Student: The target is Tetratricopeptide TPR_2, from Methanomicrobiales: MFWREIELNPEEPAIWDNLGDCYEMIGESEKAIEAYFRSIELGLEDPEVYMRLADLLISQGDYEESLELFDLIITMTPDDAEVWKVRADILYELSRYSEALESVNTG

The starting antibody Fv, numbered sequentially along each chain, is: VH: QVQLVQSGAEVKKPGASVKVSCKASGYNFLALVIHWVRQAPGQRLEWMGWIDLLKDKTKYSQKFQGRVTITRDTSASTAYMELSSLRSEDTAVYYCAGRPKFKYLPNRLGYWGQGTLVTVSS VL: DIQMTQSPSTLSASVGDRVTITCRASQSISDDLAWYQQKPGKAPKLLIYDATSLQSGVPSRFSGSGSGTEFTLTISSLQPDDFATYYCQQSYSDVYTFGQGTKVEIK

Co-folded model of the target and the binder:
Amino acid sequence: MFWREIELNPEEPAIWDNLGDCYEMIGESEKAIEAYFRSIELGLEDPEVYMRLADLLISQGDYEESLELFDLIITMTPDDAEVWKVRADILYELSRYSEALESVNTG
Amino acid sequence: QVQLVQSGAEVKKPGASVKVSCKASGYNFLALVIHWVRQAPGQRLEWMGWIDLLKDKTKYSQKFQGRVTITRDTSASTAYMELSSLRSEDTAVYYCAGRPKFKYLPNRLGYWGQGTLVTVSS
Amino acid sequence: DIQMTQSPSTLSASVGDRVTITCRASQSISDDLAWYQQKPGKAPKLLIYDATSLQSGVPSRFSGSGSGTEFTLTISSLQPDDFATYYCQQSYSDVYTFGQGTKVEIK
Repeated sequence: MFWREIELNPEEPAIWDNLGDCYEMIGESEKAIEAYFRSIELGLEDPEVYMRLADLLISQGDYEESLELFDLIITMTPDDAEVWKVRADILYELSRYSEALESVNTG
Repeated sequence: QVQLVQSGAEVKKPGASVKVSCKASGYNFLALVIHWVRQAPGQRLEWMGWIDLLKDKTKYSQKFQGRVTITRDTSASTAYMELSSLRSEDTAVYYCAGRPKFKYLPNRLGYWGQGTLVTVSS
Repeated sequence: DIQMTQSPSTLSASVGDRVTITCRASQSISDDLAWYQQKPGKAPKLLIYDATSLQSGVPSRFSGSGSGTEFTLTISSLQPDDFATYYCQQSYSDVYTFGQGTKVEIK
């Protein structure tokens, strides 16, 4: 279904987002990451998609890229305490403890 | 659908400064790295510097260090390049070019502004 | 800075010809090499990234090869729209550099 839609409308970010969700549901994490980044490259600005991508990157151990996404997410949803808490967890995993404390206190 | 639109052509005298704008649309502005590249008449493309818009961090070509300043205005989704102490050899078309900042996306200058001609003459 | 040297500087060719342009880096840049096409009065247009990957919307007659210090752009069958100047560019360093350009002219 989505492959036919991609062939006909490959510049639509929502289709790549949907494909990412499908790959995630079947456990194809690397393909899900590629699809989500493709949707972002095409201009998707939905923080929920950024959050799903960031969580997926954490599960793959890529804390540095996940932090880049969370730093972007907090510019979109600066009042979301949960975002600041997850950001702190990422910083802790990176051994950046004073930054992690600041993130918790800001959230 | 990502577009970079630059300010119009400028004529300057030696010793003056010029500030060229680059307005981005169709993409999350802070998720871009904006590069500035110039081309004098008949010459090669010459990289001047970049700005990481999220972190407000810049890098400049050694040739332009001390004369170039790259800045941003987040509320206007606009990057700026200012070149000071202009000389006749600074006559060129100045381009802004953009790429996504994320490592999972290709490190390529895929989005280009239309260019801004800056003429430096007495 | 990493120096990028293109050859030839100018190339005369006819429609239908196979065209090959080379780019040499002063040090290994892995596959962090892009190719651009530029026509007079226009901004450069990205053709190839990561040495071999074709940018979306670019005709398949364009291909890139190489890694390390030696790279090639090939146009398998030159078309009238392909008469332009071509530039290679490295992104291995955070200080970008371009080759001097190769002008492809009508023979």

All structures and outcomes here are computed, not measured, with each mutation judged by its predicted effect on the interface.

What does heavy Y104R with light S91N do?

Tutor: It ranks higher than the start and becomes the reference. Heavy Tyr104, in CDR-H3, lay against target Ile33, Phe37, Leu57 and Glu65 and hydrogen-bonded to Asp62. Arginine keeps the Phe37 contact and forms salt bridges with target Glu30 and Asp62, while heavy Lys103 gives up its own bridge to Asp62. A long, positive side chain plausibly suits this acidic patch. Light residue 91 makes no lasting contact before or after, but the two mutations' effects are not separated.

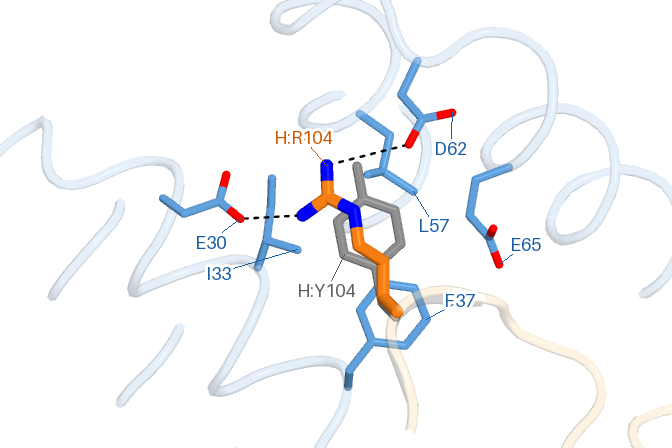
Heavy Y104R near target Glu30, Phe37 and Asp62, with the old side chain gray, the new one orange and target residues blue. Each close-up shows one of several predicted models, with close polar atoms joined by dashes; the discussion ignores those that don't recur across predictions.

Student: What about heavy P100L?

Tutor: It ranks level with the reference and is not kept. Proline at this CDR-H3 position had no stable contact, whereas leucine rests against target Glu41. Heavy Arg104 also gains bonds to target Glu65, but heavy Tyr27, Asn28 and Phe102 each lose some packing, so the changes may cancel.

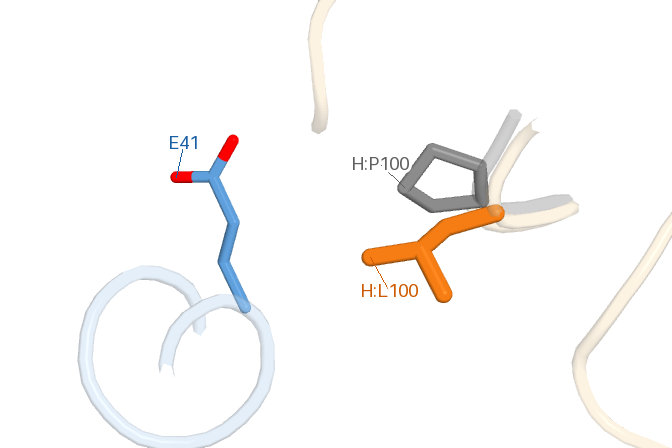
Heavy P100L beside target Glu41.

Student: And heavy R104N/L105I/P106A?

Tutor: That is a far poorer predicted binder. Heavy Asn104 still touches target Phe37 but, being short and neutral, loses the salt bridges to Glu30 and Asp62. Heavy Ile105 meets target Phe37 and Glu41 as leucine did, and heavy Ala106 loses proline's faint contact with Glu41. The missing charge is a likely contributor, though any of the three mutations could matter.

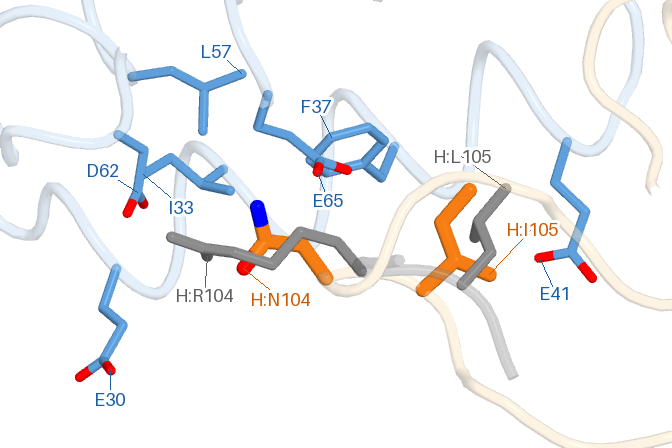
Heavy R104N/L105I with target residues including Glu30, Phe37, Glu41 and Asp62.

Student: How does heavy N28D/R104V fare?

Tutor: It scores far below the reference. No reliable pose emerges, so only the old contacts can guide us. Heavy Asn28, in CDR-H1, lay against target Glu45 with a backbone hydrogen bond, and aspartate might be repelled there. Valine at heavy 104 cannot form arginine's salt bridges. Either change could be responsible.

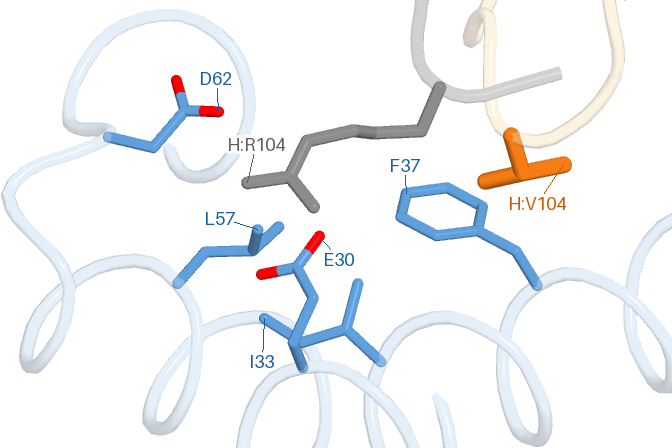
Heavy R104V, laid onto the earlier design's pose, near target Glu30, Phe37 and Asp62.

Student: What happens with heavy V33I/K55T/F102L?

Tutor: This is a better predicted binder, and all three mutations enter the reference. In CDR-H3, heavy Phe102 touched target Phe37, Ile40, Glu65, Glu68 and Leu69; the smaller leucine settles against Glu68, Leu69 and Leu72. Heavy Lys103 gains packing and a backbone hydrogen bond with target Glu68, and heavy Arg104 gains a salt bridge to Glu65. Heavy residue 33 stays clear of the target.

Student: Is anything lost?

Tutor: Yes, the salt bridges from heavy Lys55 and Lys101 to target Glu68, and heavy Asn28's hold on target Glu45. Perhaps leucine lets the loop sit more comfortably, but the trial cannot credit one mutation.

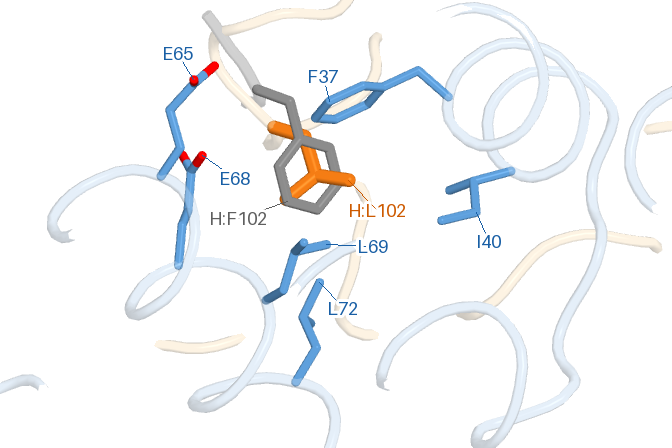
Heavy F102L among target residues including Phe37, Glu68, Leu69 and Leu72.

Student: What does heavy L105R do?

Tutor: It is predicted to be severely damaging, and the model cannot place the antibody with confidence. Heavy Leu105 lay against target Phe37 and Glu41. Arginine might seem a good partner for the glutamate, but this lone mutation suggests that a compact hydrophobic side chain against the phenylalanine ring matters more.

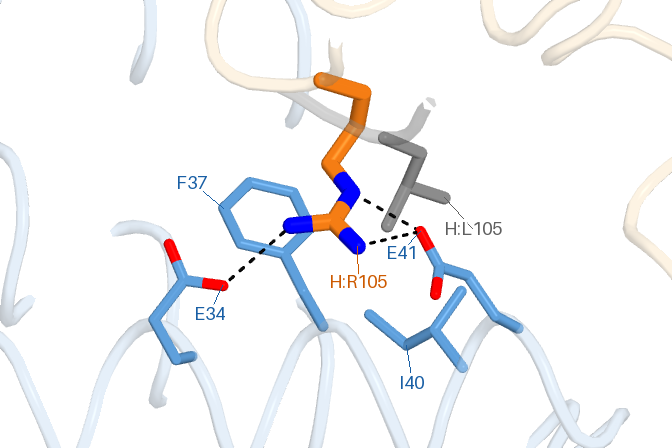
Heavy L105R near target Glu34, Phe37, Ile40 and Glu41.

Student: What about heavy Y27K/A31F/R108W?

Tutor: It ranks much lower. In CDR-H1, heavy Tyr27 rested on target Glu41 and Gly43, while lysine touches Glu45 instead. Heavy Phe31 extends alanine's contact with target Leu72 to Tyr50 and Met76. In CDR-H3, heavy Trp108 loses arginine's salt bridge with target Glu41. The added packing does not rescue the combination, and the source of the harm is unresolved.

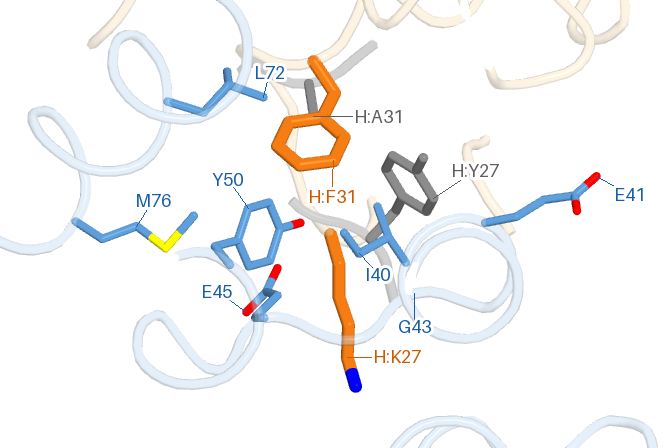
Heavy Y27K/A31F with target residues including Glu41, Glu45, Tyr50, Leu72 and Met76.

Student: And heavy L30E/A31P/L105V?

Tutor: This scores far below the reference, with no dependable pose. Heavy Leu30 touched target Thr75, and heavy Ala31 touched target Leu72. Glutamate brings negative charge toward an acidic target, and proline may distort CDR-H1. Valine at heavy 105 may be too short to cover target Phe37. These explanations remain untested individually.

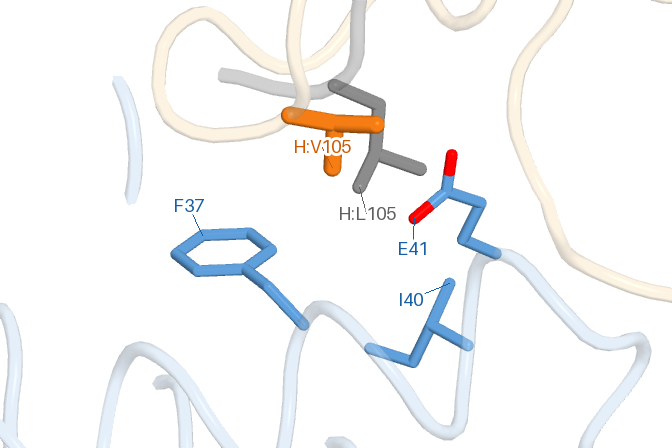
Heavy L105V beside target Phe37, Ile40 and Glu41.

Student: How about heavy R108Y?

Tutor: It is predicted to be tolerated, without a gain, so the reference stands. Heavy Arg108 formed a salt bridge with target Glu41 but also sat near the like charge of target Arg38. Tyrosine makes no lasting contact, so losing an attraction and a repulsion together may leave little net change.

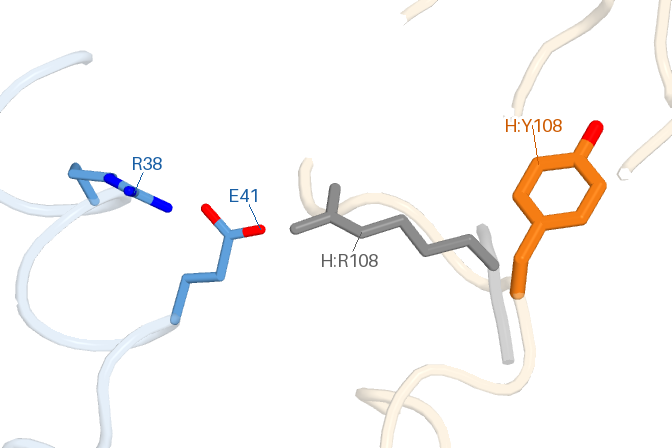
Heavy R108Y near target Arg38 and Glu41.

Student: What comes of heavy L54T/L102I?

Tutor: The result is a much poorer predicted binder whose placement is uncertain. Heavy Leu54, in CDR-H2, lay against target Asp71 and Leu72, and heavy Leu102 against target Glu68, Leu69 and Leu72. Threonine offers less hydrophobic surface, and isoleucine branches closer to the backbone. Either could spoil the fit around Leu72.

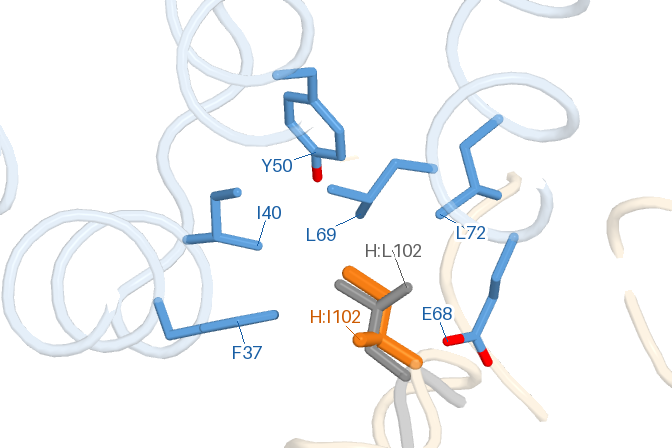
Heavy L102I among target residues including Phe37, Glu68, Leu69 and Leu72.

Student: What does heavy Y111D do?

Tutor: Its rank is essentially unchanged, and it is not adopted. Heavy Tyr111, at the end of CDR-H3, hydrogen-bonded to the backbone of target Glu41. Aspartate loses that bond, while heavy Gln1 gains one to target Glu11. The tyrosine's bond appears dispensable, or at least replaceable.

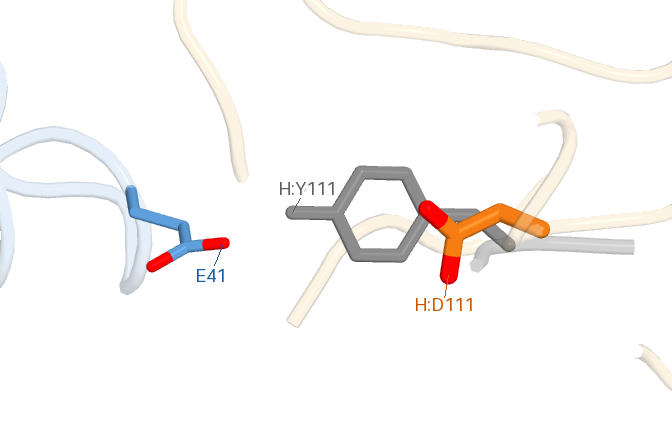
Heavy Y111D near target Glu41.

Student: And heavy P106A by itself?

Tutor: It ranks lower. Heavy Pro106 only grazed target Glu41, alanine makes no stable contact, and light Ser56 gains a hydrogen bond to target Arg38. These contacts do not explain the drop. Proline's rigid ring may help shape CDR-H3, and its loss may also have hurt the earlier R104N/L105I/P106A variant.

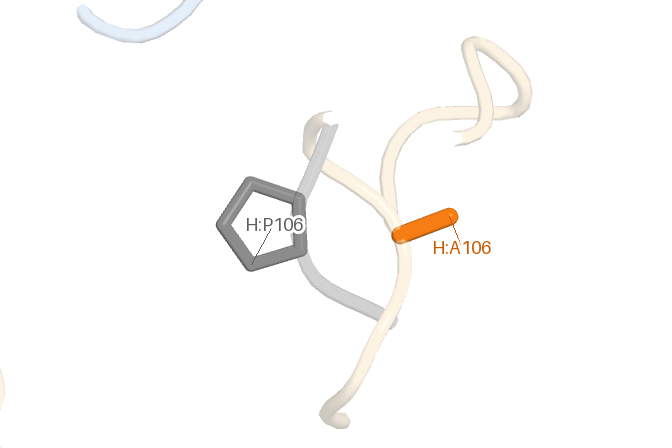
Heavy P106A, with the old binder laid onto the new pose and no target residue close enough to draw.

Student: What about heavy Y27H?

Tutor: It scores on a par with the reference, which keeps its tyrosine. Histidine retains the contact with target Gly43 and trades packing on Glu41 for a hydrogen bond to the Ile40 backbone. Heavy Leu102 also reaches target Phe37. Either polar aromatic ring seems to suit this spot.

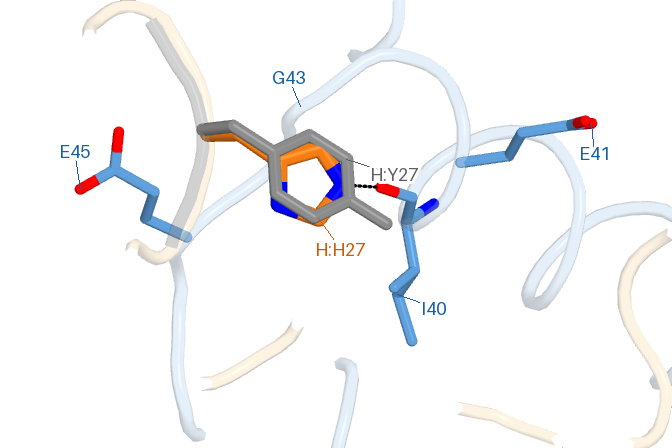
Heavy Y27H near target Ile40, Glu41, Gly43 and Glu45.

Student: How does heavy P100N fare?

Tutor: It is predicted to be advantageous and becomes the reference. Where proline had no stable contact, asparagine only brushes target Ile40 and Glu41. The clearer changes are in CDR-H1: heavy Tyr27 now hydrogen-bonds to the backbone of both those residues, and heavy Asn28 to target Tyr50. The benefit is probably indirect. Since leucine here brought no gain in an earlier background, simply removing proline may not suffice; a small polar side chain may help the loops settle.

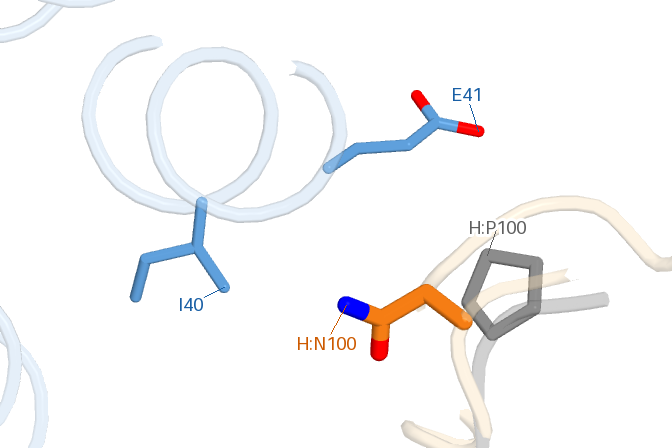
Heavy P100N beside target Ile40 and Glu41.

Student: And heavy L102K/P106L with light S56A?

Tutor: That ranks far lower, and no trustworthy pose is found. Lysine puts a charge where heavy Leu102 nestled against target Phe37, Leu69 and Leu72, beside Glu68. Heavy 106 again loses its proline, and alanine cannot make the side-chain hydrogen bond from light Ser56, in CDR-L2, to target Glu11. Their separate costs are unknown.

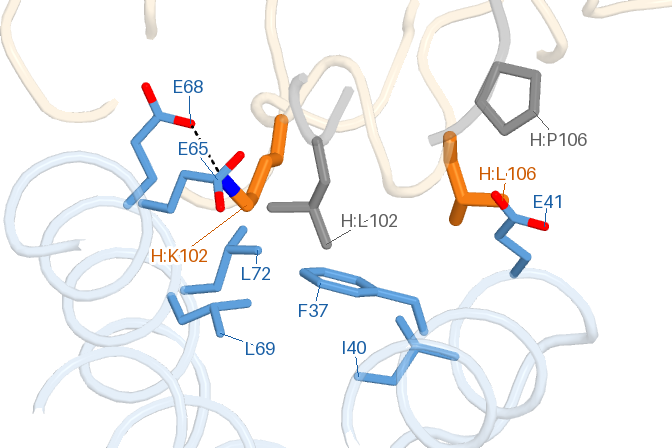
Heavy L102K/P106L with target residues including Phe37, Glu41, Glu68, Leu69 and Leu72.

Student: Which design is best overall?

Tutor: The one carrying heavy V33I/K55T/P100N/F102L/Y104R and light S91N. It ranks far above the start and has a confidently predicted interface: VH: QVQLVQSGAEVKKPGASVKVSCKASGYNFLALIIHWVRQAPGQRLEWMGWIDLLTDKTKYSQKFQGRVTITRDTSASTAYMELSSLRSEDTAVYYCAGRNKLKRLPNRLGYWGQGTLVTVSS VL: DIQMTQSPSTLSASVGDRVTITCRASQSISDDLAWYQQKPGKAPKLLIYDATSLQSGVPSRFSGSGSGTEFTLTISSLQPDDFATYYCQQNYSDVYTFGQGTKVEIK

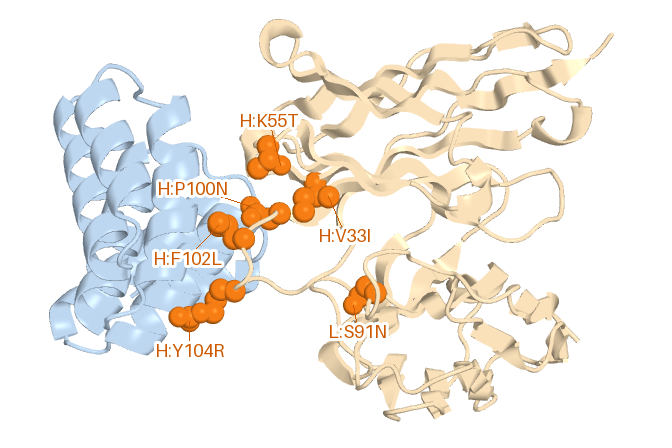
The whole final complex, with the target pale blue, the binder pale orange and side chains that differ from the start as orange spheres.

Student: So what does this target want from a binder?

Tutor: The predictions favor hydrophobic contact with its helices, edged by well-placed polar groups, mostly from the heavy chain. Heavy Leu102 and Leu105 cover target Phe37, with Leu102 also reaching Leu69 and Leu72. Heavy Leu54 and Ala31 meet target Leu72 as well, and heavy Leu30 meets Thr75. Heavy 104 appears to want a long, positive side chain for target Asp62 and Glu65. Heavy 27 suits a polar aromatic ring near the backbone of target Ile40 and Glu41, supported by asparagine at heavy 100, while heavy Asn28 bonds to target Tyr50. Heavy 108 and 111 are more forgiving.

The clearest things to avoid are arginine at heavy 105 and alanine in place of heavy Pro106. The predictions also disfavor short, neutral residues at heavy 104, acidic ones at heavy 28 or 30, and swapping the interface leucines for charged or beta-branched residues, though that evidence comes from combined mutations.